Q: What is the target?

A: It is a bacterial beta-ketoacyl-ACP reductase, an enzyme of fatty acid synthesis. The binder is a 122-residue nanobody.

Q: Here is the target sequence: MEPTGVLKVAVVTGGSRGIGRACAEALAAGGWNVAIGYRSSDTDAKEALAAIESAGGSGTIVRLDTLDESSVKQAFEEVTATLGPVTGLVNNAGFSQDGLLLKYPMATYDRIMNTNVRGAFLASQAAMRGMLRARWGRIVNMSSAVALRGNAGQTAYAASKTALVGFTKSLAREIGGKGITVNAICPGLVDTDMTSHLTEPARAVYVEQTPLGRTARLEEVAVVVRFLMSEEASYVNGAIIPVDGGLTA

And the starting nanobody: QVQLQESGGGLVQPGGSLRLSCAASGFDLDDYETSWVRQAPGEGREWVSAIFINGAHIYYADSVKGRFTIARDNVKNTLYLLMDSLKSDDTAVYYCARVSYYYEYYDGKIIWGQGTQVTVSS

Folding the sequences together gives this model.
């Protein structure tokens, strides 16, 4: 099923750095008009947009705080006015803070669940309006390898990323008949050159546990997202796809 | 108030042994990744050893494997580095560190001690 007369407009939450930025860049290279969602500071988002534009792509930046229901609504209204109806969504915004369960602060637990799970619900609600009208859409949820295997010190984060698996499967069944696919990816450890500074010990442990013997480059994750967002992925729906070098195999 | 205070450095002959201690206050060591990091004059920092959260994994740099042992006493809230078969190349200021990770920036936050000097010399 092909969208007729519809421009490809995608929103990437948490799109100003890391995996989200790599996804925004990959989608723009794939012909999407990309709205780069950022929470608080537009500096990184402007840099990401400049990189997209210098490579010949197009997009905009938009303030989008997944903890704030009105921010999400306003962001999607702004994107629709600027780029047209939204037909793609990457739910990438997230928050994590390591800690052992026994002493874990419940305020931190709440922030993780509200950012990672409730935020994906809100963004998906807002994005679906354009997708339903177009009878075509793509939603990709950024989960984690931790959702599949767990990790000591990450119980709240793992729970939040596991919640996205059930959300993905249920929503895929609900709206697949409208020409919309919903999938999740579960990245392993991804090297970033701008936003993530794992210690040498932490990196070494993950590399030892990963069959490919290395961490992923950002673009290795982003190309899978671009594929899932493409028309060619039309029969991939409700899928939970590890992109982890074999870490969870 | 979060603090790390190293002790136990000193002058030692090649082949000798030292035990470094890092007393932590304001937090429980077992709740964090905790590490020993060294810096020789004019060089960058080298991660020597780490104990991960709740003791899940232990890391050693190739340069110290088989010679150094990291340990954590959760009752005394103290991190140790037991150094055997010391070489002149081990001469450095040794820091203990507490690492925590935040997803929003996906950065490690590192809290450092003030360091203790280890000198291996004939």
């Amino acid at each position: 099923m092909e969208p007729t007369g519809v421009l490809k407009v995608a929103v990437v939450t948490g799109g100003s750095r890391g995996i989200g930025r790599a996804c925004a860049e990959a989608l723009a290279a794939g012909g999407w008009n990309v709205a780069i969602g950022y929470r608080s500071s537009d500096t990184d988002a402007k840099e990401a947009l400049a990189a997209i534009e210098s490579a010949g792509g197009s997009g905009t930046i938009v303030r989008l705080d997944t903890l704030d229901e009105s921010s999400v609504k306003q962001a999607f209204e702004e994107v629709t006015a600027t780029l047209g109806p939204v037909t793609g969504l990457v739910n990438n915004a997230g928050f994590s803070q390591d800690g052992l369960l026994l002493k874990y602060p419940m305020a931190t637990y709440d922030r993780i669940m509200n950012t990672n799970v409730r935020g994906a619900f809100l963004a998906s609600q807002a994005a679906m309006r354009g997708m339903l009208r177009a009878r075509w859409g793509r939603i990709v949820n950024m989960s984690s390898a931790v959702a599949l295997r767990g990790n000591a010190g990450q119980t709240a984060y793992a729970a939040s990323k596991t919640a996205l698996v059930g959300f993905t499967k249920s929503l895929a069944r609900e709206i697949g008949g409208k020409g919309i696919t919903v999938n999740a990816i579960c990245p392993g450890l991804v090297d970033t050159d701008m936003t993530s500074h794992l210690t040498e010990p932490a990196r070494a442990v993950y590399v030892e546990q990963t069959p490919l013997g290395r961490t992923a480059r950002l673009e290795e994750v982003a190309v899978v997202v671009r594929f899932l967002m493409s028309e060619e992925a039309s029969y991939v729906n409700g899928a939970i796809i590890p992109v982890d070098g074999g870490l969870t195999a | 108030q979060v603090q790390l205070q190293e002790s136990g450095g000193g002058l030692v002959q090649p082949g000798g042994s030292l035990r470094l201690s890092c007393a932590a206050s304001g937090f429980d060591l077992d709740d964090y990744e905790t590490s020993w990091v060294r810096q020789a004059p004019g060089e960058g920092r080298e991660w020597v050893s780490a104990i991960f959260i709740n003791g899940a994994h232990i890391y050693y740099a190739d340069s110290v494997k088989g010679r150094f042992t990291i340990a954590r006493d959760n009752v005394k809230n103290t991190l140790y580095l037991l150094m055997d078969s010391l070489k002149s190349d081990d001469t450095a200021v040794y820091y203990c560190a507490r690492v925590s990770y935040y997803y929003e920036y996906y950065d490690g936050k590192i809290i450092w001690g003030q360091g203790t000097q280890v000198t291996v010399s004939s």

Where is the site?

A: It spans target loops around Arg17, Ser96 to Lys103, Ala152 and Thr199, plus the helix carrying Pro201 and Val205. Numbering is sequential along each chain, with no antibody scheme. All structures and binding effects here are computed rather than measured.

Q: Binder Asp28 forms a salt bridge with target Lys103, and binder Phe52 rests on target Pro201, Ala202 and Val205. What impact do D28E and F52D have?

A: Predicted binding strength decreases, so the start remains the working design. The variant has no reliable pose to read contacts from. A charge against that nonpolar helix face is plausibly costly, though either mutation could contribute.

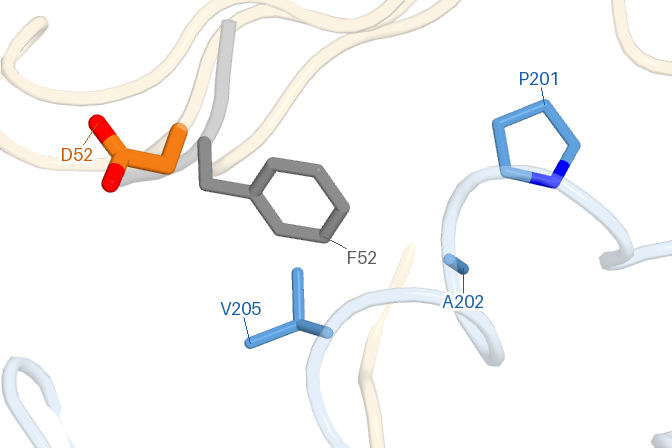
F52D beside target Pro201, Ala202 and Val205, with the old side chain gray, the new one orange and target residues blue. Here and below, any dashes link polar atoms that lie close in one sampled model; some don't hold up in repeat predictions, and the text doesn't count them.

Q: Binder Tyr59 lies against target Pro201 and Ala204, while binder Tyr103 touches target Ser96 and shares a backbone hydrogen bond with it. How is binding affected by Y59F and Y103G?

A: Very positively, in the prediction, and this becomes the working design. Phe59 keeps both helix contacts, and Gly103 keeps the backbone bond. Binder Tyr101 gains a backbone bond to target Asp98, binder Tyr105 a hydrogen bond to target Ser16, and binder Tyr106 a contact with target Ser96. Removing a bulky ring may let the binder's CDR3 loop settle better, although the two mutations are not separated.

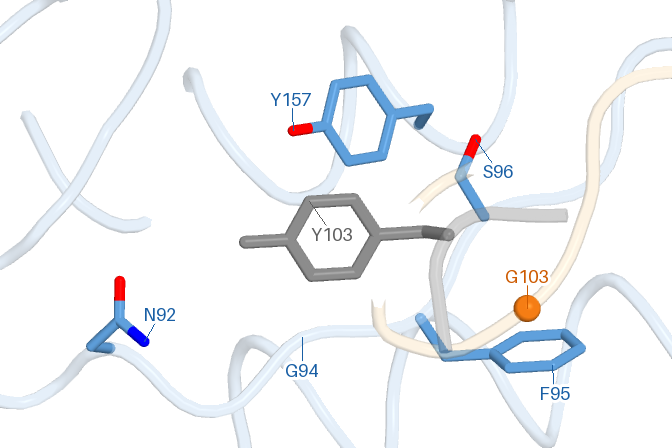
Y103G among target Gly94, Phe95, Ser96 and Tyr157.

Q: Binder Asn54 contacts target Leu100, and binder Tyr102 contacts target Gln97. Do N54G and Y102I make a better or a worse binder?

A: A better one, as modelled, and both carry forward. Gly54 only grazes Leu100, while Ile102 keeps Gln97 and adds target Phe95. Binder Asp107 also meets target His197. The branched, nonpolar isoleucine may fit beside Phe95 better than tyrosine does.

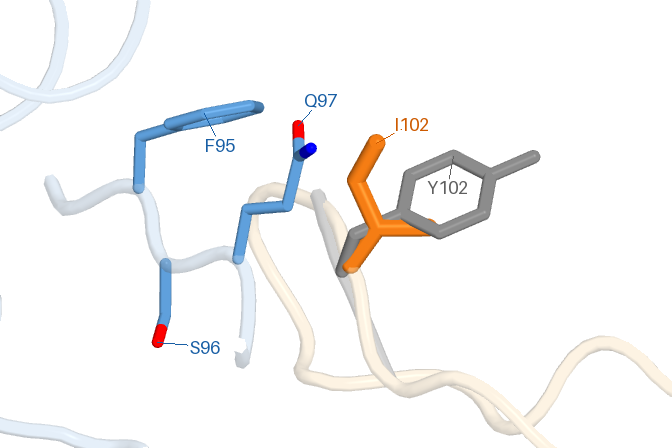
Y102I beside target Phe95, Ser96 and Gln97.

Q: Binder Ile53 nestles among target Gly99, Leu100, Ala152 and Gly153, and binder Ile102 touches target Phe95 and Gln97. Are I53P and I102Y worth making?

A: Probably not; binding is predicted to fall sharply, and neither is kept. No dependable pose emerges. Proline may distort the binder's CDR2 loop, and tyrosine may give up the Phe95 contact.

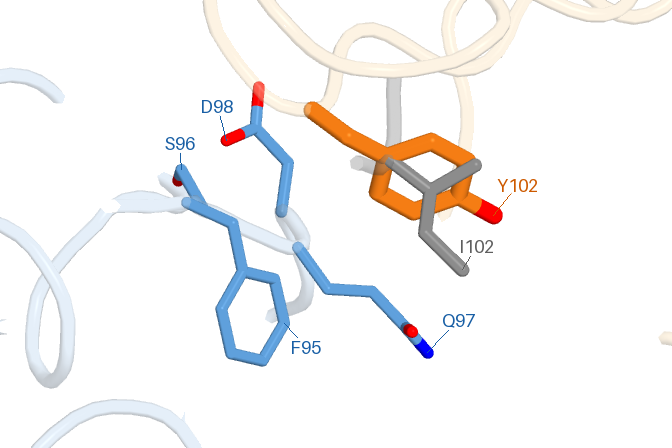
I102Y with target Phe95, Ser96, Gln97 and Asp98.

Q: Binder Val99 touches target Thr199. Is there any benefit from V99Q together with I102Y, again replacing the isoleucine against target Phe95 and Gln97?

A: None; the pair is a large predicted liability. Gln99 still touches Thr199, but Tyr102 reaches only Gln97. Binder Ile53 loses target Ala152, binder Tyr106 loses target Leu198, and binder Gly108 loses its backbone bond to target His197. The larger side chains may unsettle the loops around them.

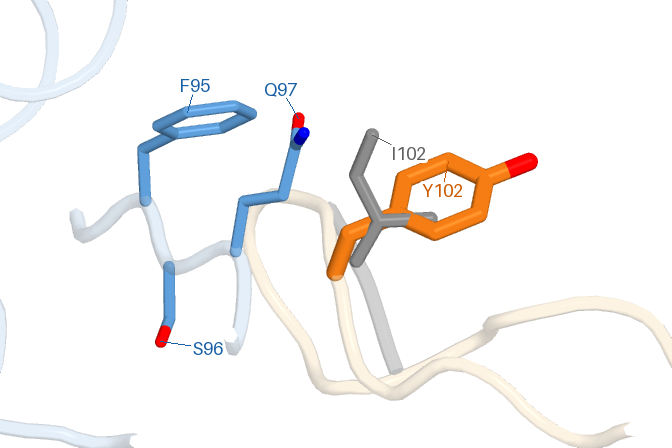
I102Y next to target Phe95, Ser96 and Gln97.

Q: Binder Ile53 sits between the target's Leu100 and Ala152 loops, and binder Gly54 just brushes Leu100. What do I53F and G54W do to binding strength?

A: Computed binding strength drops steeply. The pose shifts, leaving Phe53 with only Ala152 and Trp54 with no stable partner. Binder Tyr101 loses its bonds to the backbone of target Asp98 and Thr199, and binder Ile102 loses target Phe95. Two large rings probably exceed the room available.

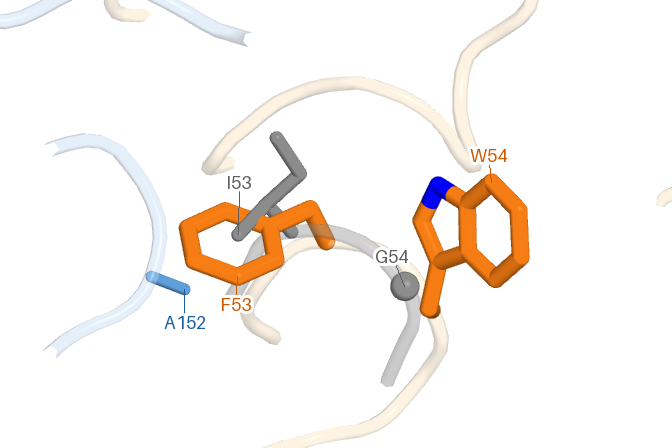
I53F and G54W near target Ala152, with the old binder laid onto the new pose.

Q: Binder Asp30 scarcely reaches target Leu100, and binder Gly103 has its backbone bond to target Ser96. How does binding respond to D30V and G103Y?

A: Very negatively, by prediction. Val30 remains peripheral, while Tyr103 keeps the bond and adds contact with Ser96. However, binder Tyr106 loses its packing and hydrogen bond with target Asp98, and binder Ile53 loses target Ala152. Both comparisons at binder position 103 favor the variant with glycine, suggesting that a ring there disturbs its neighbors, though each includes a second mutation.

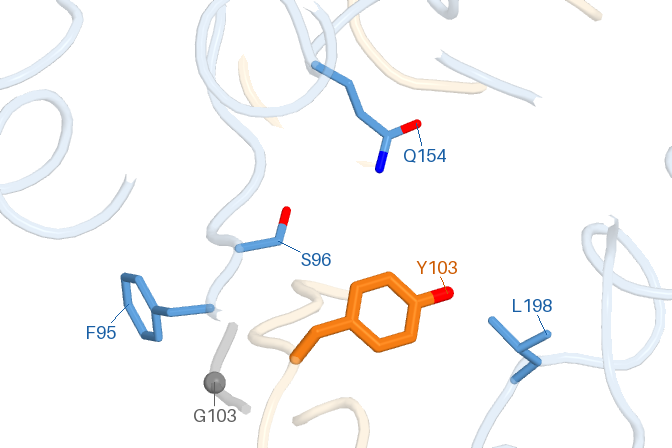
G103Y among target Phe95, Ser96, Gln154 and Leu198.

Q: Binder Tyr101 hydrogen-bonds to target Asp98 and Thr199 and touches Leu198. Binder Tyr106 lies against target Ser96, Asp98, Gln154 and Leu198, hydrogen-bonding to Asp98 and Gln154. Is the binder better or worse with Y101D and Y106V?

A: Far worse, the prediction says, and it cannot be placed on the target with confidence. The short replacements probably cannot supply the broad surfaces and far-reaching hydroxyls of two tyrosines.

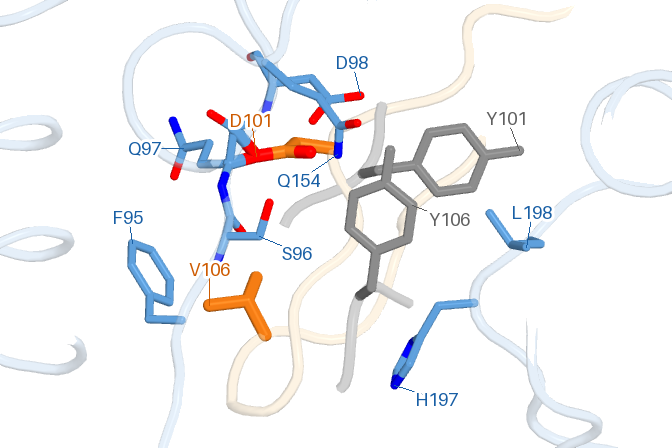
Y101D and Y106V with target Ser96, Asp98, Gln154 and Leu198.

Q: Binder Asp107 makes a salt bridge with target Arg17 and touches target His197, whose backbone bonds to binder Gly108. Would D107H and G108N be worthwhile?

A: Not for binding; little change is expected, and the working design stays. His107 keeps the His197 contact without the salt bridge, and Asn108 hardly meets His197. The lost interactions may contribute little, or the mutations may offset each other.

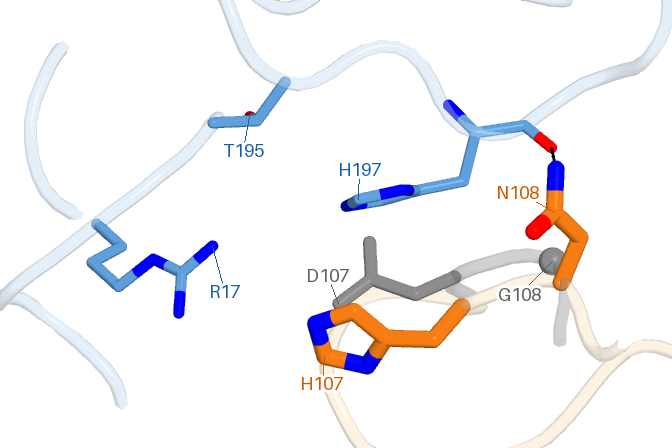
D107H and G108N near target Arg17, Thr195 and His197.

Q: Binder Phe52 covers target Pro201, Ala202 and Val205, and binder Tyr101 links target Asp98, Leu198 and Thr199. Any gain from F52Y and Y101L?

A: None. They carry a heavy predicted penalty, and the pose is too uncertain to interpret. An added hydroxyl may suit the nonpolar helix poorly, and leucine cannot make tyrosine's side-chain hydrogen bonds.

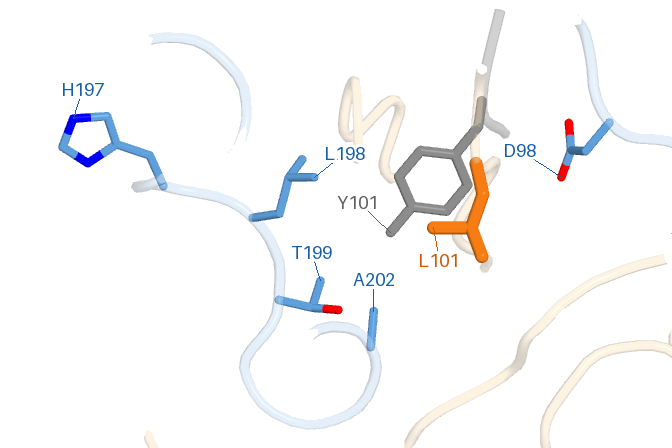
Y101L among target Asp98, Leu198, Thr199 and Ala202.

Q: Binder Phe59 rests on target Pro201 and Ala204, and binder Ile102 on target Phe95 and Gln97. What is the impact of F59M with I102Y?

A: Modelled binding strength decreases. Met59 leaves Pro201 and lies along target Ala204, Val205 and Glu208, while Tyr102 again misses Phe95. Binder Glu33 and Val99 lose their interactions with target Thr199, and binder Tyr101 loses target Leu198. A ring on Pro201 may help hold this region in place, but the tyrosine could equally explain the decline.

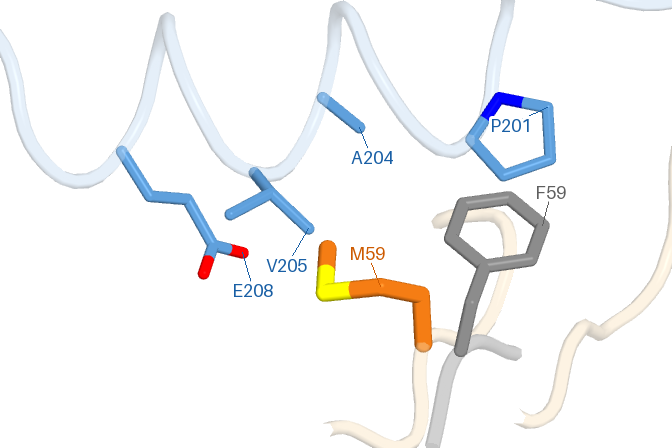
F59M beside target Pro201, Ala204, Val205 and Glu208.

Q: The working design still has Phe59 on target Pro201 and Ala204, and Gly108 bonded to the backbone of target His197. How is binding affected by F59Y and G108V?

A: Positively, as computed, and both enter the working design. Tyr59 touches the same helix residues, Val108 has no lasting target contact, and binder Asp107 loses His197. These contacts do not explain the gain.

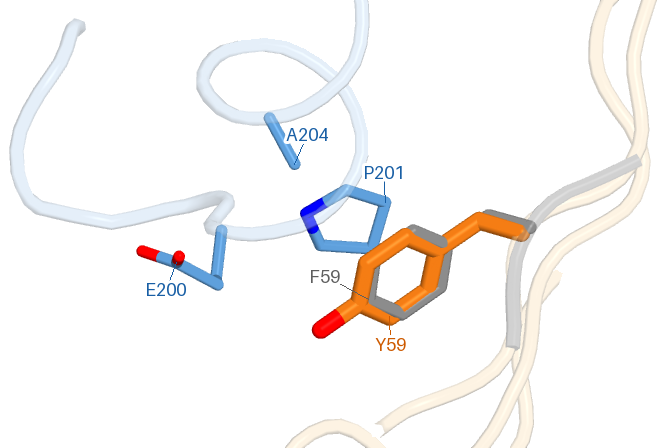
F59Y beside target Glu200, Pro201 and Ala204.

Q: Binder Gly54 skims target Leu100, and binder Tyr106 now touches target Ser96 and hydrogen-bonds to target Gln154. Do G54P and Y106F give a better or a worse binder?

A: A much worse one is predicted. Pro54 meets target Ala152, and Phe106 contacts target Ser96 and Tyr157 but lacks the hydroxyl for Gln154. Binder Ile53 loses target Gly99, Ala152 and Gly153. A stiffened CDR2, the missing hydrogen bond, or both could be responsible.

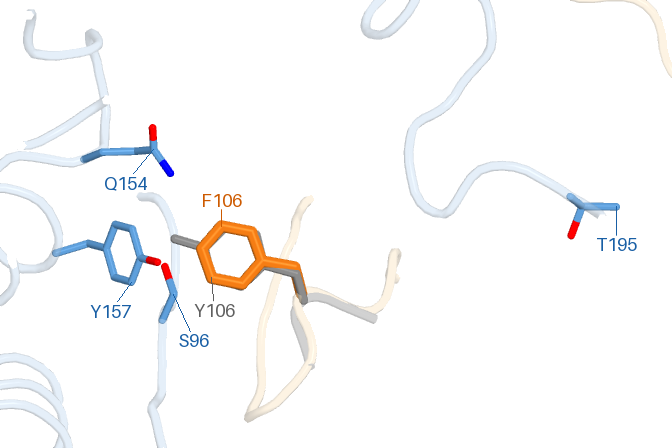
Y106F among target Ser96, Gln154, Tyr157 and Thr195.

Q: Binder Gly54 and Ala56 make only glancing contact with target Leu100 and Ala152, respectively. Are G54Y and A56Y worth it?

A: Probably not; binding is expected to weaken. Tyr54 now lies against Leu100 and Tyr56 against Ala152, but binder Ile53 loses Ala152. The new rings may gain their contacts at the expense of the isoleucine's fit.

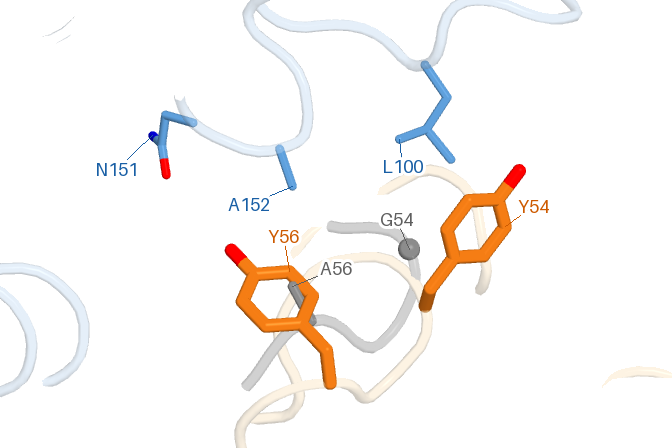
G54Y and A56Y with target Leu100, Asn151 and Ala152.

Q: Which design ranks best overall?

A: The working design that took up F59Y and G108V. Since its position 59 is back to tyrosine, it differs from the start by N54G, Y102I, Y103G and G108V. Its predicted binding is far better than the start's, with moderate confidence in the modelled interface.

Its sequence is: QVQLQESGGGLVQPGGSLRLSCAASGFDLDDYETSWVRQAPGEGREWVSAIFIGGAHIYYADSVKGRFTIARDNVKNTLYLLMDSLKSDDTAVYYCARVSYIGEYYDVKIIWGQGTQVTVSS

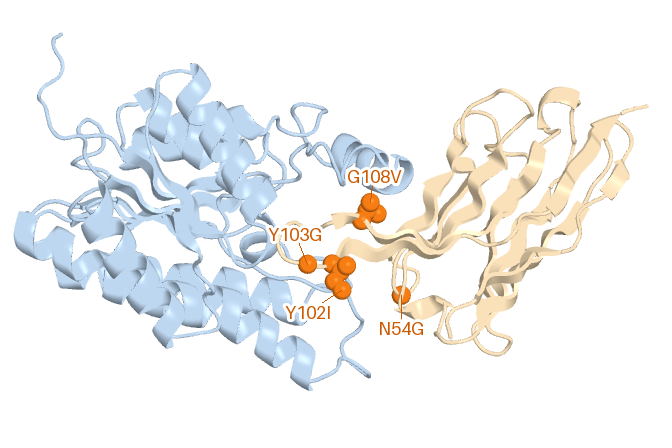
The whole final complex, with the target pale blue, the binder pale orange and side chains that differ from the start as orange spheres.

Q: What does this target want from a binder?

A: The predictions favor aromatic cover for the target helix around Pro201, supplied by binder Trp47, Phe52 and tyrosine or phenylalanine at 59. They also favor binder Ile53 between the target's Leu100 and Ala152 loops, with a small, flexible Gly54 beside it.

In CDR3, they favor keeping Tyr101, although its earlier contacts are not evident in the final model. They place a branched, nonpolar Ile102 by target Gln97, Gly103 against the backbone of target Ser96, and Tyr106 with its hydroxyl available to target Gln154. In the final model, binder acids also meet target bases: Asp28 and Asp31 pair with Lys103, Glu104 with Arg39, and Asp107 with Arg17, though that last bridge appears dispensable.

The predictions disfavor proline or large rings at binder positions 53 and 54, tyrosine at 102 or 103, added polarity at 52, and replacing Tyr101 or Tyr106. Because every variant changes two residues, each single-position preference remains an inference.